Tuning a nanobody against an LtfC/p132/Gp6 beta-sandwich protein

The target is an LtfC/p132/Gp6 beta-sandwich domain-containing protein from Actinomycetes, or possibly one domain of it: MTDIRRPTPTGNLNLPTVGDFTVSYEFSDGSDFPSAAELYFLIGRASGPQTRWDFTINGGVATLKIESEAVAQVKPQTPFWLMLGDLSTSPSTELEILTGRVKKVNANG

The starting binder is a nanobody: QLQLVESGGGLVQAGGSMRLSCAASRNVDLFYIGWHRQAPGKQRELVAKIQGDSPNYADSVKGRFTISRDNTKNTVYLQMNSLKVEDTAVYYCAARRRNGFDLYWGQGTQVTVSS

Co-folded model of the target and the binder:
Amino acid sequence: MTDIRRPTPTGNLNLPTVGDFTVSYEFSDGSDFPSAAELYFLIGRASGPQTRWDFTINGGVATLKIESEAVAQVKPQTPFWLMLGDLSTSPSTELEILTGRVKKVNANG
Amino acid sequence: QLQLVESGGGLVQAGGSMRLSCAASRNVDLFYIGWHRQAPGKQRELVAKIQGDSPNYADSVKGRFTISRDNTKNTVYLQMNSLKVEDTAVYYCAARRRNGFDLYWGQGTQVTVSS
């Protein structure tokens, strides 16, 4: 059952079939992330076990690198969410900023 | 289970310095660790966190506080300089395993800054 309380933009999480996965995000206007921010992927059905992949935030840039062994464990069509958390409160506030499905892409394809 | 014990709090005059310690029962380099504080009548707020080698600070403490980690002692530190009365609070250490879900809290240590 889909949660319809808040529409979220959709897209693919493009993971390589072989190799490490790396990605960086930054705001187009050069703004810093809030100091209390966390950014992470949740991968897997919401009703079942999920994998969490954390970004490291440095100023205005969030970076993530996942080793090839962990990347290989993620199957095509697995649902994912890109989450922005705000640790300024307890419990933290969480925002889904992108959702969709994993797509496996070939480097030499 | 992860156990976290804060120490180093106490009474200090405004303008002074104090160093808080958060001793962990396991290897701290596997965790993202942060310091939070709660002043009387206020909500708990993040003060500083360290993710790998990347520190982040609340605006209210930037330039005055420094977070650091000593993996050989399984300890994270908060060096607090140029203390203000407004920094008076109970300071809590919190940790979450890298790429994990569980959040662990210490018991807290009181910091009181007198004018």

Residues are numbered sequentially along each chain, not by an antibody scheme. The structures and outcomes that follow are computed predictions, plausible but untested by experiment.

The site centers on the target's largely extended stretch from Q50 to N58, together with S35 to E38 and L42. It offers exposed backbone groups and a charged patch, where acidic E38 and D54 lie near basic R52. From the binder's CDR3 loop, R96 forms salt bridges with target E38 and D54, N99 hydrogen bonds to target D54, and F101 rests on target L42, Q50 and R52. In CDR2, K49 and N56 bond to the backbone of target A37 and I57 respectively, Q51 lies against target T56, and the backbone of Y57 bonds to target S35. Y32 in CDR1 meets target D54, and framework residue L46 meets target A36.

Every swap is in the binder. Each variant is built on and compared with the working design, the best so far, which at first is the starting nanobody.

The first variant, S54A in CDR2, leaves predicted binding essentially unchanged. Serine only grazes target T56, I57 and N58, while alanine, lacking the hydroxyl, settles against N58. That small contact brings no clear benefit here, and the working design keeps its serine.

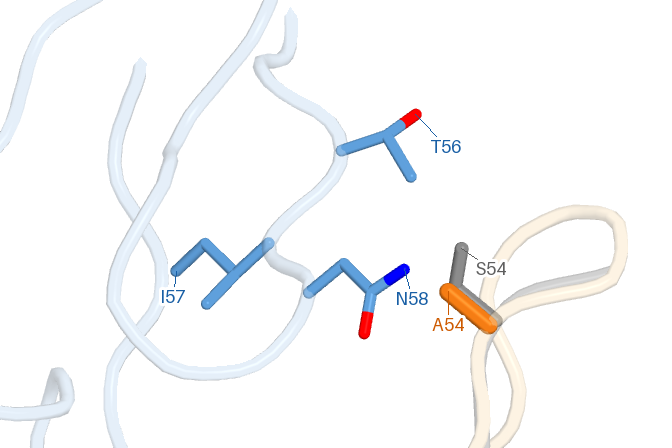
Binder swap S54A, with the old side chain in gray, the new one in orange, and target T56, I57 and N58 in blue. Dashes in these pictures mark polar contacts in a single prediction; the text counts only contacts that most of the models share.

S54R+N99R+G100E is predicted to impair binding. Binder S54 and G100 touch the target only lightly, but N99 bonds to target D54 through both its backbone and its side chain. The variant cannot be placed reliably on the target, so its new contacts are unknown. Long, charged side chains may crowd these positions, though no single swap can be blamed.

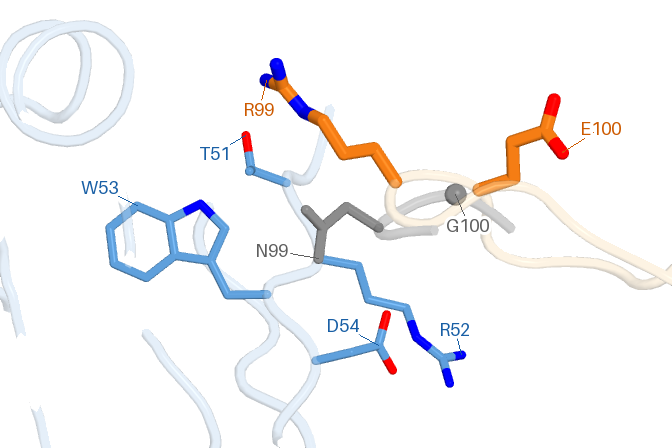
Binder swaps N99R and G100E beside target T51, R52, W53 and D54.

With Q51R+N99R, computed binding goes down. Both swaps replace a neutral amide with arginine, one against target T56 and the other at target D54, and no dependable complex emerges. Arginine might seem a natural partner for an aspartate, but the side chain of binder N99 addresses the backbone of target D54, which a longer residue may overshoot.

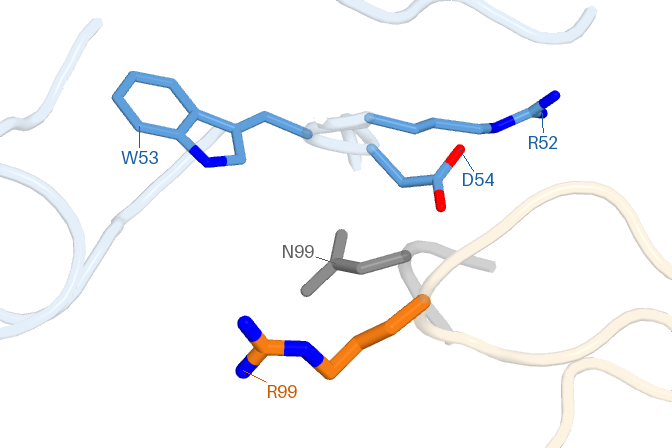
Binder swap N99R near target R52, W53 and D54, with the variant laid onto the earlier design's pose.

Predicted binding is weaker for Y32F+K49S+R96G. The swaps remove a hydroxyl near target D54, the amine that reaches the backbone of target A37, and the arginine that bridges target E38 and D54. The variant's placement is uncertain. Losing these polar links is a plausible cause, and glycine may also loosen CDR3.

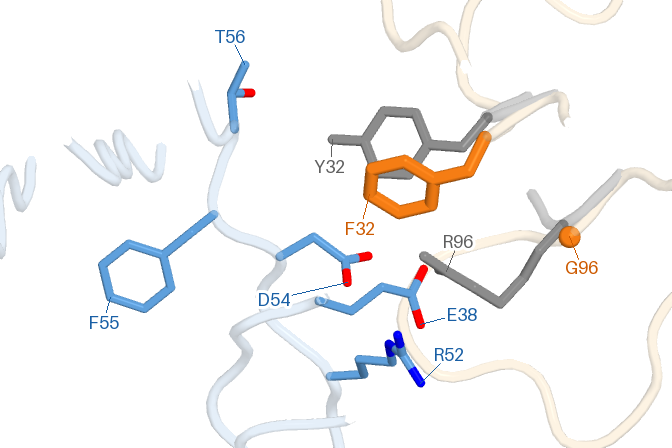
Binder swaps Y32F and R96G, overlaid on the earlier pose, with target E38, R52, D54, F55 and T56.

R96Q+G100E, both in CDR3, is expected to reduce affinity. Glutamine cannot reproduce the salt bridges of binder R96, and glutamate adds a negative charge where glycine skirts target R52 and D54. Both could make the loop less suited to the target's acidic residues, although there is no trustworthy structure to confirm this.

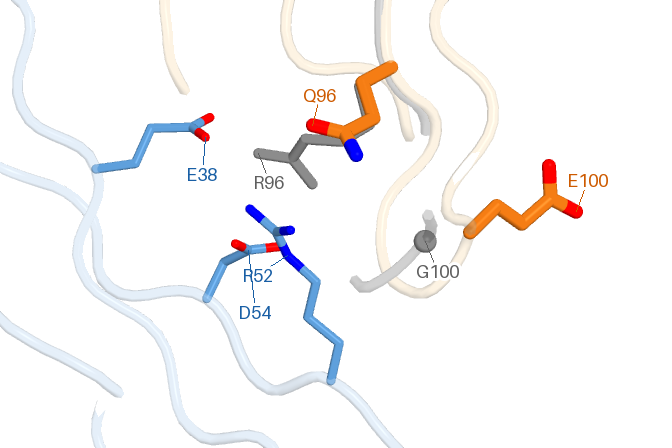
Binder swaps R96Q and G100E, overlaid on the earlier pose, with target E38, R52 and D54.

For Y32R+S54Y+N99W, predicted binding is reduced. The swaps put a charge where tyrosine lay on target D54, a ring in place of a small serine, and a bulky indole in place of a hydrogen-bonding amide. No clear binding arrangement results, and the effects cannot be separated. The starting nanobody is still the working design.

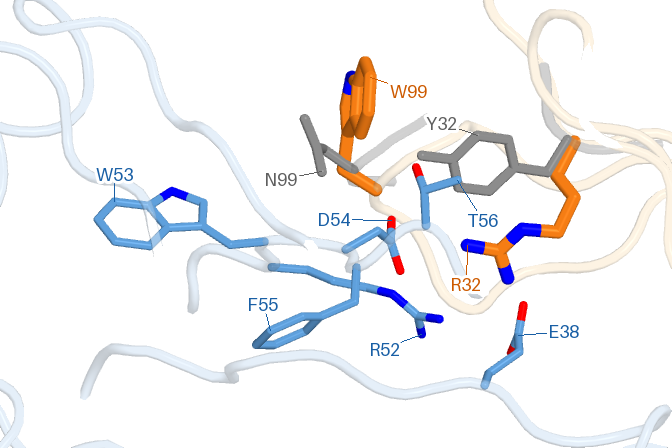
Binder swaps N99W and Y32R, overlaid on the earlier pose, with target E38 and R52 through T56.

Y32N, alone in CDR1, is predicted to improve binding. The tyrosine lies against target D54, whereas the shorter asparagine hardly reaches it, so added contact does not explain the gain. Perhaps a small polar residue leaves more room for the charged aspartate and the binder residues around it. This variant becomes the working design.

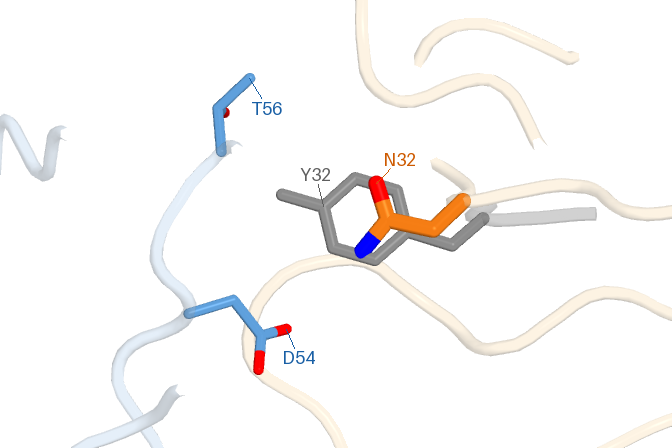
Binder swap Y32N beside target D54 and T56.

With P55T+R97E+L103Y, computed binding goes up. Binder position 55 in CDR2 has no lasting target contact as either residue. In CDR3, position 97 stays at the fringe of target D54 despite its charge reversal, and the new Y103 brushes target L87 where leucine made no consistent contact. These small differences do not explain the result, and effects on loop shape or overall charge are only possibilities. All three swaps are carried forward.

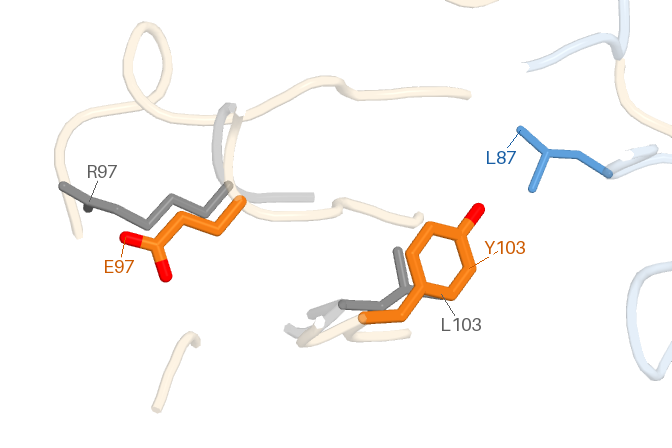
Binder swaps R97E and L103Y, shown with target L87.

Predicted binding is much weaker with F101N. In the working design, this CDR3 phenylalanine lies across target L42, Q50, T51 and R52, and with asparagine the nanobody has no well-defined position. The ring probably covers the leucine and the nonpolar parts of its neighbors, which a small amide cannot do. F101 stays.

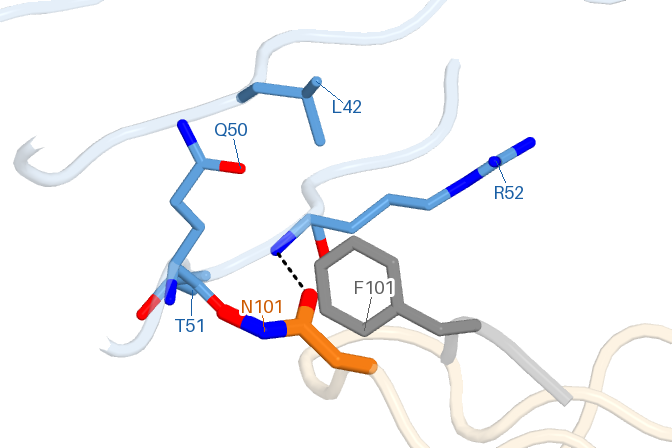
Binder swap F101N beside target L42, Q50, T51 and R52.

Y57D+R96W is expected to reduce affinity greatly. Binder Y57 is by now only in marginal contact with target S35, while R96 pairs with target E38 and leans on target R52. Tryptophan would relieve the close approach of like charges, but it gives up the salt bridge, and the complex becomes uncertain. That loss is a reasonable suspect, although the new aspartate may contribute. Neither swap is kept.

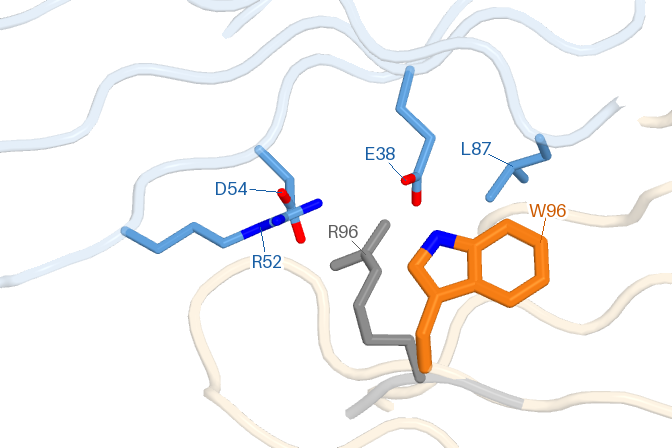
Binder swap R96W, overlaid on the earlier pose, with target E38, R52, D54 and L87.

Computed binding drops sharply with K49N in CDR2. Lysine donates a hydrogen bond to the backbone of target A37, and the variant finds no convincing fit. Asparagine can donate hydrogen bonds too, so the missing property is probably lysine's reach, its positive charge, or both. The lysine is retained.

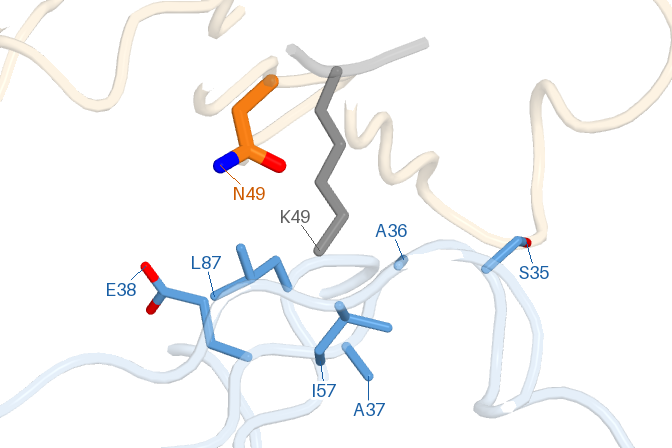
Binder swap K49N among target S35, A36, A37, E38, I57 and L87.

Q51I, also in CDR2, is predicted to impair binding severely. In the working design, glutamine lies on target T56 and also bonds to the backbone of target F55 and I57. Isoleucine offers a nonpolar surface but no side-chain hydrogen bonds, and its contacts cannot be established. The exposed backbone here appears to need a polar partner, and Q51 remains.

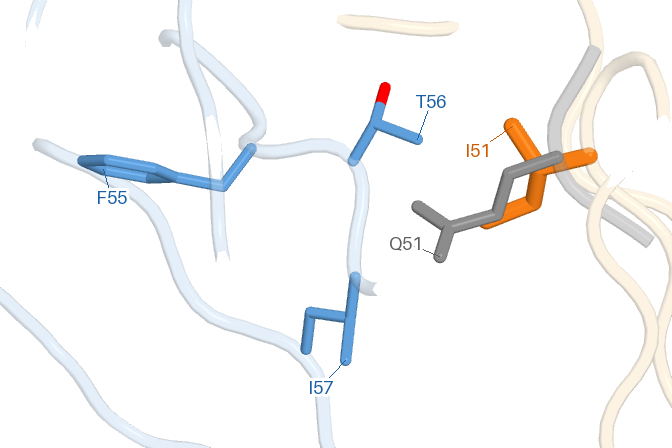
Binder swap Q51I beside target F55, T56 and I57.

For N56D+Y57D+N99H, predicted binding is reduced. Binder D56 sits against target S35 but loses asparagine's bond to the backbone of target I57, perhaps because a carboxylate cannot act as a donor. Binder position 57 still just skims target S35. H99 preserves the bonds to target D54 and adds packing against target W53, D54 and I66, while binder K49 gains a bond to the backbone of target S35. The lost bond or the added negative charges may outweigh these gains, and the variant is set aside.

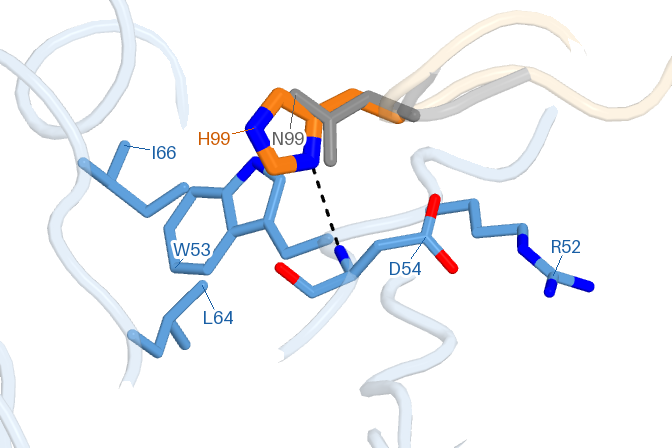
Binder swap N99H among target R52, W53, D54, L64 and I66.

N99L on its own makes predicted binding far weaker. Leucine is close to asparagine in size, but its side chain cannot bond to the backbone of target D54, and no reliable complex is found. This points to polarity as an important property at this CDR3 position. The swap is discarded.

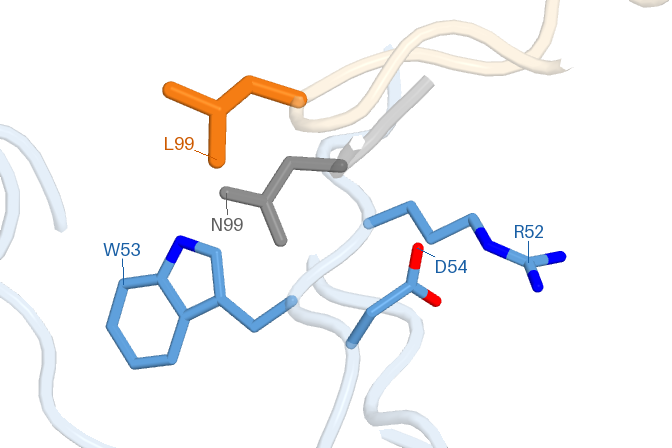
Binder swap N99L beside target R52, W53 and D54.

With N99F, computed binding falls steeply. Phenylalanine also lacks a polar group for the backbone of target D54, and the binder's placement is again unresolved. Histidine kept those bonds in the earlier combination, which suggests that a ring can fit and that the missing hydrogen bond is the larger problem. The working design keeps N99.

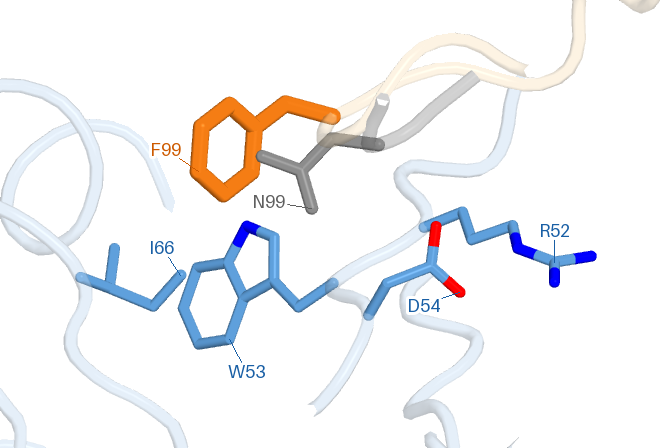
Binder swap N99F beside target R52, W53, D54 and I66.

L30N+S54A is expected to enhance affinity. Binder position 30 in CDR1 makes no persistent target contact before or after, while A54 again replaces serine's glancing contacts with packing against target N58. Elsewhere, binder N56 gains contact with target S35, and N99 comes to rest on target R52 as R96 ceases to. Since S54A alone made no clear difference in the starting nanobody, the gain could come from L30N, from the pair, or from alanine in its altered surroundings. Both swaps enter the working design.

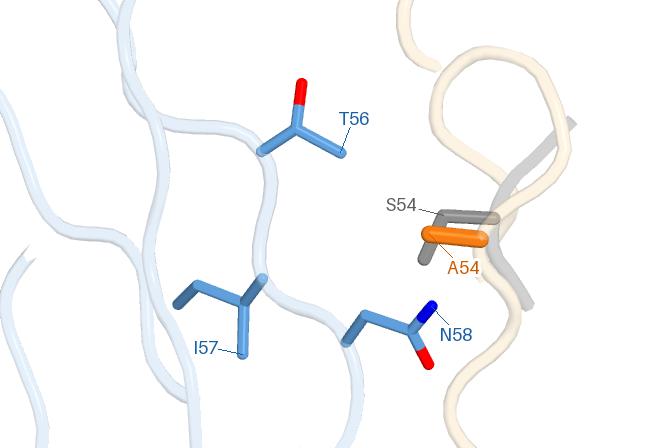
Binder swap S54A beside target T56, I57 and N58.

Predicted binding is greatly reduced by N56Y+G100D. Tyrosine lies against target S35 and A36 but forfeits the bond to the backbone of target I57, and D100, like glycine, scarcely meets target R52 and D54. Binder L46 loses its packing with target A36, K49 its bond to target A37, and Q51 its bond to target F55. New contacts, from the backbone of binder R44 to target S90 and from binder R98 to target D54, do not compensate. The pattern suggests that the nanobody shifts, possibly to accommodate the ring, although the aspartate may share the responsibility. Neither swap is adopted.

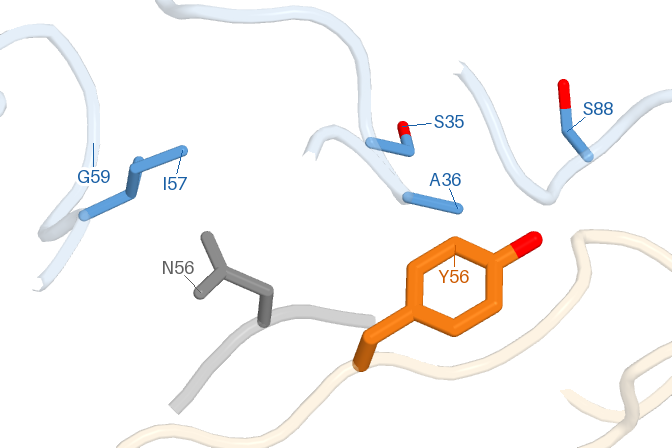
Binder swap N56Y among target S35, A36, I57, G59 and S88.

The best design overall carries L30N+Y32N+S54A+P55T+R97E+L103Y. Its predicted binding is far stronger than that of the starting nanobody, and its interface is modelled with moderate confidence.

Its sequence is: QLQLVESGGGLVQAGGSMRLSCAASRNVDNFNIGWHRQAPGKQRELVAKIQGDATNYADSVKGRFTISRDNTKNTVYLQMNSLKVEDTAVYYCAARERNGFDYYWGQGTQVTVSS

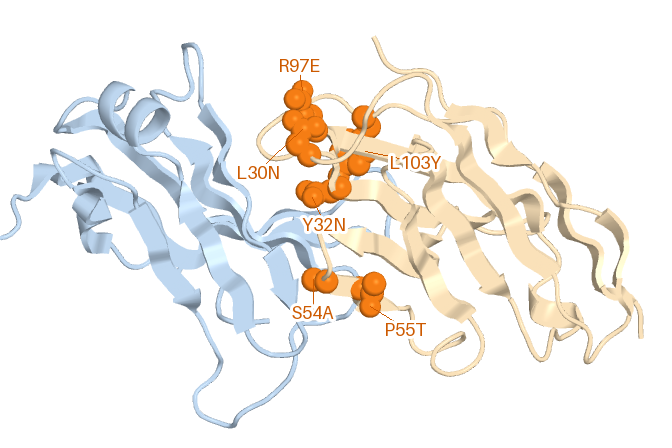
The whole final complex, with the target in pale blue, the binder in pale orange, and side chains that differ from the start as orange spheres.

Against this target, the predictions favor polar side chains that reach exposed backbone: binder K49 for target A37, Q51 for target F55 and I57, and N99 for target D54. They also favor a large nonpolar ring at binder position 101, over target L42, Q50 and R52. Single swaps support each of these choices. Binder N56, bonded to the backbone of target I57, and R96, paired with target E38 and D54, also appear worth keeping, though they are changed only in combinations.

The predicted gains come from around this core. A small polar asparagine is preferred to tyrosine at binder position 32. Binder A54 against target N58 and Y103, which hydrogen bonds to target E38 in the final complex, belong to favorable combinations, as do N30, T55 and E97, but their separate contributions are unresolved. The predictions argue against nonpolar replacements for binder Q51 or N99, against shortening K49, and against a small polar residue in place of F101. More tentatively, they disfavor removing the charge of binder R96, placing an acid or a bulky ring at position 56, and adding acids at positions 57 or 100.